Biochemist: The target is a RusA family crossover junction endodeoxyribonuclease from Corynebacterium: MTEPPISFFTEGKPAPQGSKNAYKCGNRVLLVEASKKLPAWRTAVKNEASQHIHTPQQGPISLTLTFHLPRPKTLPKKIIHMIKKPDLDKLIRSTCDALTGVAYIDDNQINQITAQKIYTPKGTPPGCHITINRTPEPTRR

The starting nanobody, numbered sequentially, is: QVQLQESGGGLVQAGGSLRLSCAASGSISSDSFMGWYRQAPGKQREFVAISFLNFPLYAGSVKGRFTISRDNAKNTVYLQMNSLEPEDTAVYYCNVLNLGLEYWGQGTQVTVSA

A model of the two together, with the target as the first chain:
């Protein structure tokens, strides 16, 4: 009935997508992605996903994303939750775009996302734990 | 409020195997980190392996030789250590990060002789 979930961890520095810098180029404004780490992050996600998924899935997709972000050494130990940049929604966007063509054909197939960002435990690699499921079909009655 | 009880350390010859266990008392969230760090004499404590949502992460030096597993019903994490090398000699510490609070075990000595 339900396909088993596909889970993996992509090591890397998660990077936001959709933050733009504006540059004047003559009489027009050019909008460029602000994060220089974005291409490396998207490549890391695509490469890792390709080792686990050989054919993009069709139909409805549920994603779970847990971003492990580095904890600054100067951050007080009482601070538990990661509430600094990068913004979670922009990390979701970069990661979902990188999975397109690997995990699914089109990101419009995604009908459920559960996501969080956390400080990674000391000494552990930063990255994202990604779980991909087919969304279950409703039971007919 | 969480107490950790480690077991399974000892002396083994190179190429041998050991299995470490760490049982946690008290209530542990299903999305806690449970894992292992180690400290060799004269060195800083280093990451070995963690389990998060039963998904394992390993330090590069142990990948392929060590396997972490977790029994959430027993609040217990295991470290199966195969193909041990003298460089694996260290005190191994259980580590739990639960609801933002960090807990450490007392440590168990692993000694790998040539």
């Amino acid at each position: 009935m339900t396909e088993p979930p596909i889970s993996f961890f992509t090591e890397g520095k998660p990077a936001p997508q959709g933050s733009k810098n504006a540059y004047k180029c003559g009489n027009r404004v050019l909008l460029v992605e602000a994060s220089k780490k974005l291409p490396a992050w998207r490549t890391a996600v695509k490469n890792e996903a390709s080792q686990h998924i050989h054919t993009p899935q069709q139909g409805p997709i549920s994603l779970t994303l847990t971003f492990h972000l580095p904890r600054p050494k100067t951050l007080p130990k009482k601070i538990i939750h990661m509430i600094k940049k990068p913004d979670l929604d922009k990390l979701i966007r970069s990661t979902c775009d990188a999975l397109t063509g690997v995990a699914y054909i089109d990101d419009n197939q995604i009908n459920q996302i559960t996501a969080q960002k956390i400080y990674t435990p000391k000494g552990t690699p930063p990255g994202c734990h990604i779980t991909i499921n087919r969304t279950p079909e409703p039971t007919r009655r | 409020q969480v107490q950790l009880q480690e077991s399974g350390g000892g002396l083994v010859q190179a190429g041998g195997s050991l299995r470490l266990s760490c049982a946690a008392s008290g209530s542990i969230s299903s999305d806690s980190f449970m894992g292992w760090y180690r400290q060799a004499p004269g060195k800083q404590r280093e990451f070995v392996a963690i389990s998060f949502l039963n998904f394992p992460l390993y330090a590069g030096s142990v990948k392929g030789r060590f396997t972490i597993s977790r029994d959430n019903a027993k609040n217990t994490v295991y470290l199966q250590m195969n193909s041990l090398e003298p460089e694996d000699t260290a005190v191994y510490y259980c580590n739990v990060l639960n609801l933002g609070l960090e807990y450490w075990g007392q440590g168990t000595q692993v000694t790998v002789s040539a």

How does it sit?

Structural biologist: Every structure and every gain, loss or tie is a computational estimate, not a measurement. The binder's CDR2 lies across the target's strands, around F9, T66 and H129. Binder F33 in CDR1 meets target H68, I118 and P121. Framework F47 and CDR2's I50 cover the target's P121–T124 loop, while framework Y37 hydrogen-bonds to its K122 backbone.

Biochemist: Take F33I, L57R and G100R. Besides F33's contacts, binder L57 rests on target F9, and G100 in CDR3 grazes target I80.

Structural biologist: That is a large predicted loss, with no reliable pose. Losing a ring and putting charge against target F9 could both hurt, but their effects can't be separated.

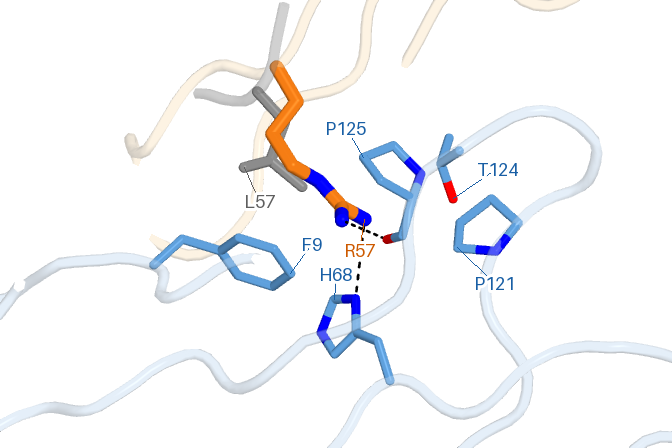
L57R near target F9, H68 and P125, with the old side chain gray, the new one orange and target residues blue. Each close-up shows one of several predicted models, with close polar atoms joined by dashes; the text goes by what most predictions agree on, which may be fewer bonds.

Biochemist: What about F55M with L57D? Binder F55 lies against target S7, F8, F9 and H129, sharing F9 with binder L57.

Structural biologist: The variant ranks far lower, and the model cannot place it confidently. Methionine lacks a flat aromatic face, and aspartate probably makes a poor neighbor for a phenyl ring.

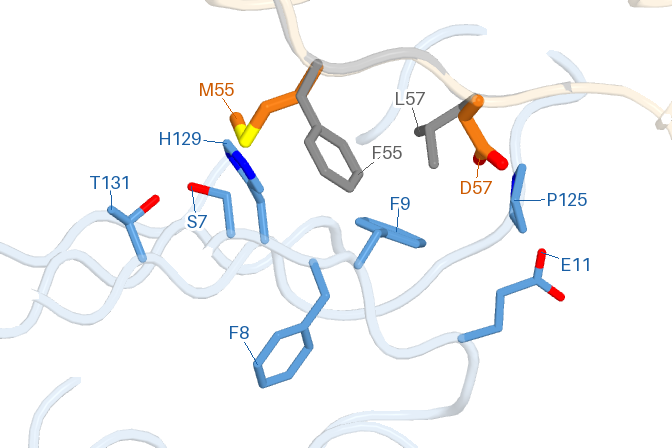
F55M and L57D laid onto the earlier pose, near target F9 and H129.

Biochemist: And I50D with L53T? Binder I50 covers target P121 and T124, and L53 touches target H129.

Structural biologist: It is a much poorer predicted binder, without a convincing pose. Burying a carboxylate against proline would be costly, though L53T may contribute.

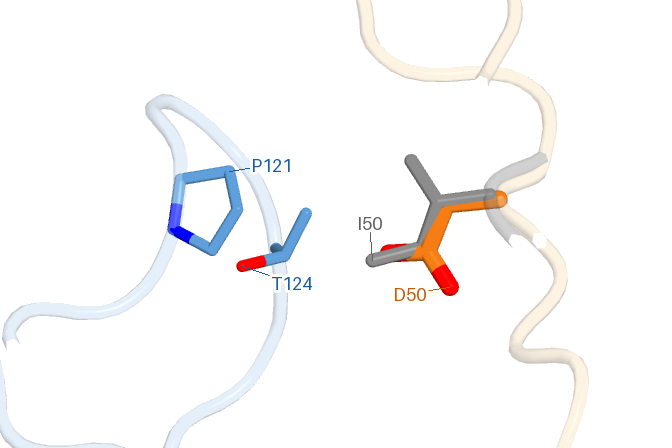
I50D laid onto the earlier pose, beside target P121 and T124.

Biochemist: Suppose I50L changes that same loop contact, alongside L99Q and G100D, where the binder only brushes target I80.

Structural biologist: By the model, it is far less likely to bind, and no dependable pose emerges. Leucine's different branching or the more polar CDR3 might matter, but the contacts don't settle it.

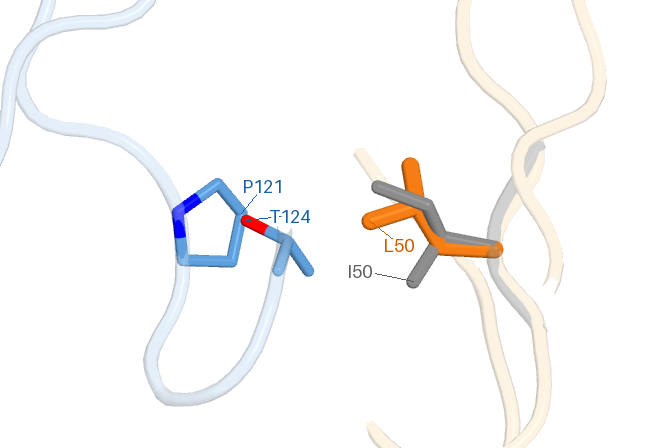
I50L laid onto the earlier pose, beside target P121 and T124.

Biochemist: How about I50F and L99M, again changing the contacts with target P121 and T124 and the light touch on I80?

Structural biologist: It ranks about level, so the start remains the running best. Binder F50 and M99 keep their predecessors' contacts, suggesting that the target loop accommodates a larger nonpolar group.

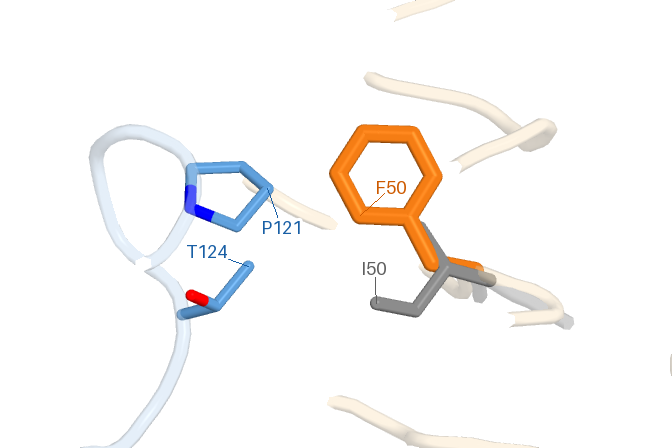
I50F beside target P121 and T124.

Biochemist: Consider F55W with G100Y. Binder F55 sits on the patch around target F9 and H129, and G100 skims target I80.

Structural biologist: This gives a predicted loss and an uncertain pose. Tryptophan may be too bulky, or CDR3 may need glycine's flexibility.

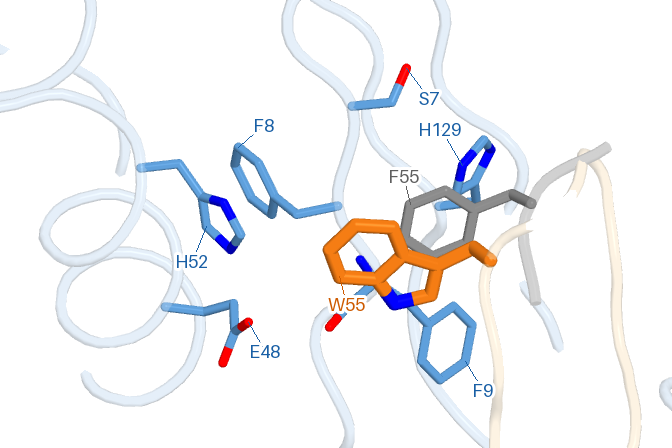
F55W near target S7, F8, F9 and H129.

Biochemist: What do L57V and L97E do? Binder L57 contacts target F9, while L97 in CDR3 hardly reaches target P121.

Structural biologist: The variant ranks higher and becomes the running best. Binder V57 keeps target F9 and adds P125, which binder F47 now touches too. Binder E97 settles against target P121, while binder F33 loses target H68. Compact valine and glutamate's methylenes may fit the prolines more snugly, though neither earns sole credit.

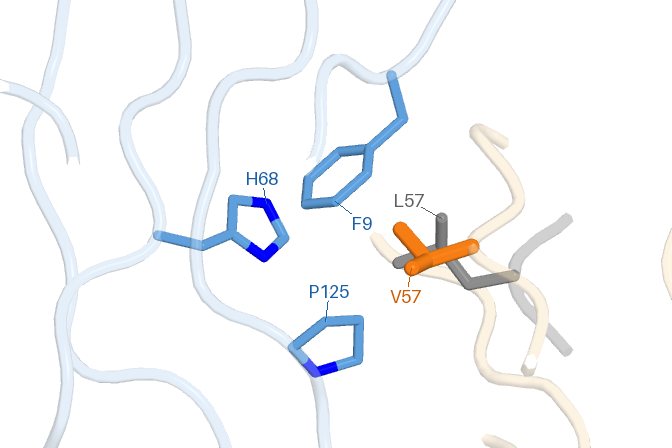
L57V near target F9, H68 and P125.

Biochemist: On that background, take F52Y and F55Y. Binder F52 now touches target T66 and I118, and F55 still meets target S7, F8, F9 and H129.

Structural biologist: They bring a large predicted gain, and both carry forward. Binder Y52 keeps target I118. Binder Y55 leaves target S7–F9, lies against T66, H68 and H129, and hydrogen-bonds to H68. A ring with a polar tip plausibly suits these histidines, although Y52 may also help.

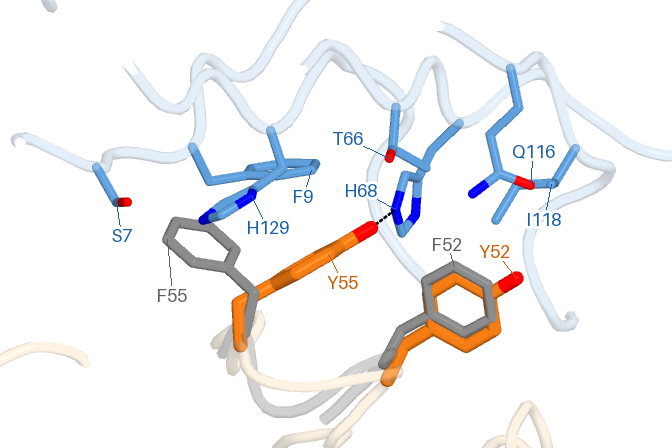
F55Y and F52Y near target T66, H68, I118 and H129.

Biochemist: And F33W with L99V? Binder F33 rests on target I118 and P121, and L99 grazes target I80.

Structural biologist: It ranks far below the running best. Yet binder W33 keeps both contacts and adds target H68, and binder K63 gains a salt bridge to target E48. Binder V99 has no steady contact. The larger ring might strain the fit, but these contacts don't explain the drop.

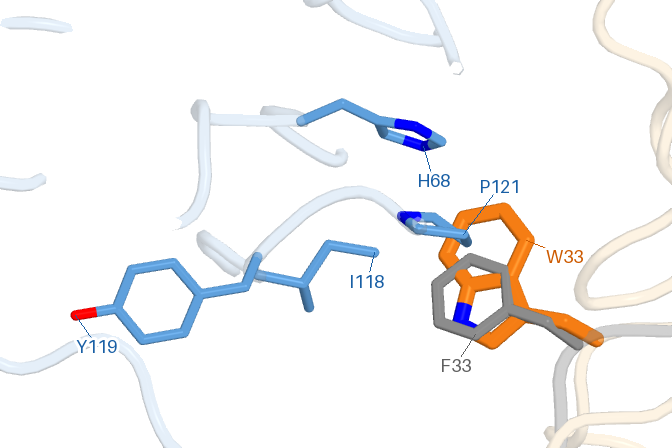
F33W near target H68, I118 and P121.

Biochemist: What of D31N and L99G? Binder D31 in CDR1 has no lasting contact, and L99 only that marginal one with target I80.

Structural biologist: The prediction is essentially unchanged, so neither is kept. Binder N31 stays free, G99 still brushes target I80, and a salt bridge from binder E102 to target K77 disappears. These side chains seem peripheral.

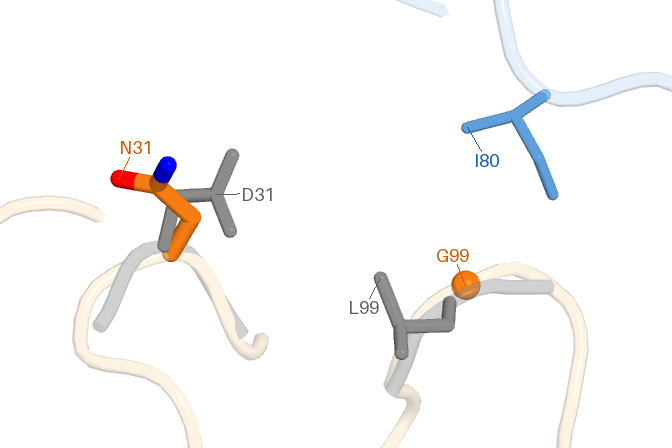
L99G and D31N, with target I80.

Biochemist: Take F33V, I50A and Y58L. Binder F33 covers target I118 and P121, I50 touches target T124, and Y58 skims target E11 and P125.

Structural biologist: The model finds it much less likely to bind and offers no trustworthy pose. Shrinking these side chains together probably leaves gaps in the packing.

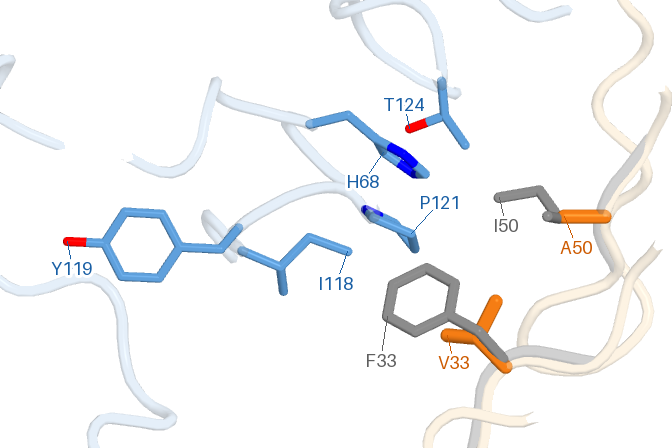
F33V and I50A laid onto the earlier pose, near target I118, P121 and T124.

Biochemist: What about N54D and P56G in CDR2, with L101D in CDR3? None of those binder residues touches the target steadily.

Structural biologist: This is a better predicted binder and the new running best. The replacements make no steady contact either, and the bridge from binder E102 to target K77 is lost, so contacts don't account for it. Glycine might let CDR2 relax, and aspartate may suit exposed positions.

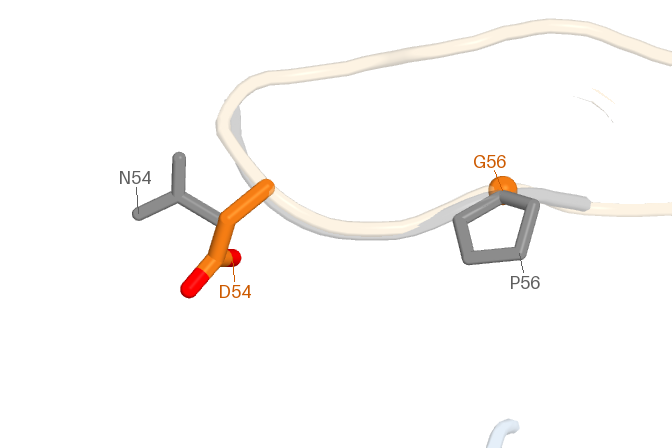
P56G and N54D, with no target residue close enough to draw.

Biochemist: And L53Y with Y55N? Binder L53 now just reaches target Q116, while Y55 lies against target H68 and H129, hydrogen-bonding to H68.

Structural biologist: The predicted loss is large, and the pose unresolved. Asparagine can hydrogen-bond but lacks tyrosine's reach and ring, a likely problem, though L53Y may share the blame.

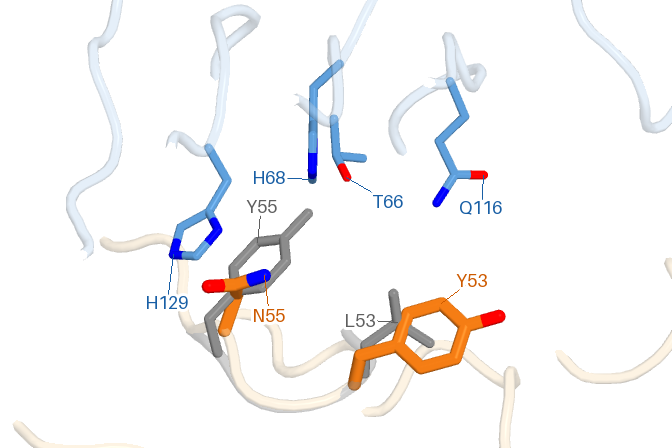
Y55N and L53Y laid onto the earlier pose, near target H68, Q116 and H129.

Biochemist: Suppose L53Y comes with Y55L and I50T, altering those same contacts plus binder I50's with target P121 and T124.

Structural biologist: That ranks much lower. Binder L55 touches target F9 and H129 but loses H68, binder T50 only grazes target T124, and Y53 has no steady partner. Binder F33 adds target T120, which apparently cannot offset the lost hydrogen bond and thinner packing.

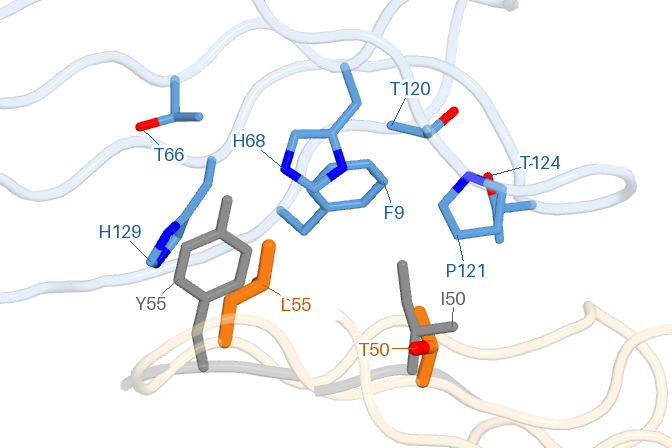
Y55L and I50T near target F9, H68, P121, T124 and H129.

Biochemist: How do I50E and L53N fare? Binder I50 sits on target P121 and T124, with L53 at the edge of target Q116.

Structural biologist: The variant is a far poorer predicted binder and docks differently. Binder E50 forms a salt bridge with target K13, while binder N53 hydrogen-bonds to the target's R71 backbone and touches its K73. The original site probably disfavors charge at binder position 50.

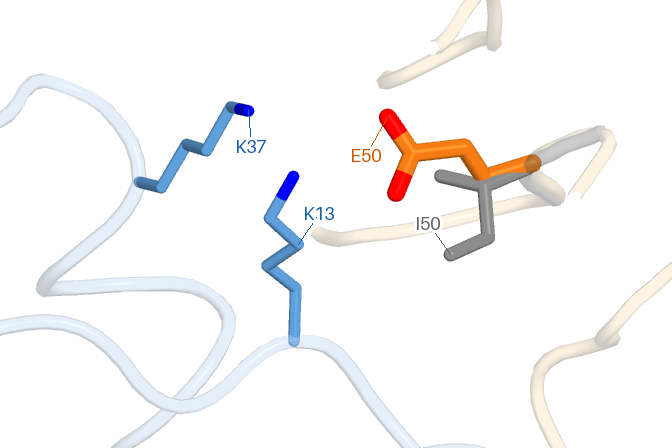
I50E near target K13 and K37, with the old binder laid onto the new pose.

Biochemist: Which design is best overall?

Structural biologist: The one carrying F52Y, N54D, F55Y, P56G, L57V, L97E and L101D. It ranks far above the start, with a confidently predicted interface. Its sequence is: QVQLQESGGGLVQAGGSLRLSCAASGSISSDSFMGWYRQAPGKQREFVAISYLDYGVYAGSVKGRFTISRDNAKNTVYLQMNSLEPEDTAVYYCNVENLGDEYWGQGTQVTVSA

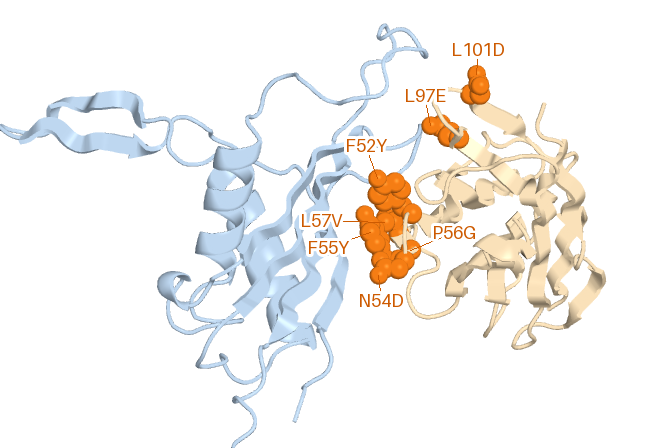
The final complex, with the target pale blue, the binder pale orange and side chains that differ from the start as orange spheres.

Biochemist: So what does this target want?

Structural biologist: The predictions favor close, largely nonpolar packing with a few polar anchors. On the target's strands, that means binder Y55 against H129 and hydrogen-bonded to H68, binder Y52 on I118, and compact binder V57 between F9 and the loop's P125. Binder F33 spans target I118 and P121. The target's P121–P125 loop takes binder F47, E97 and a substantial hydrophobic residue at 50, isoleucine or phenylalanine. Binder Y37 holds the target's K122 backbone, and binder K63 forms a salt bridge with target E11.

The predictions disfavor variants with charge at binder 50 or 57, small residues at 50, non-aromatics or tryptophan at 55, or replacements for F33, L53 or G100. Those substitutions all come in combinations, so each warning is an inference.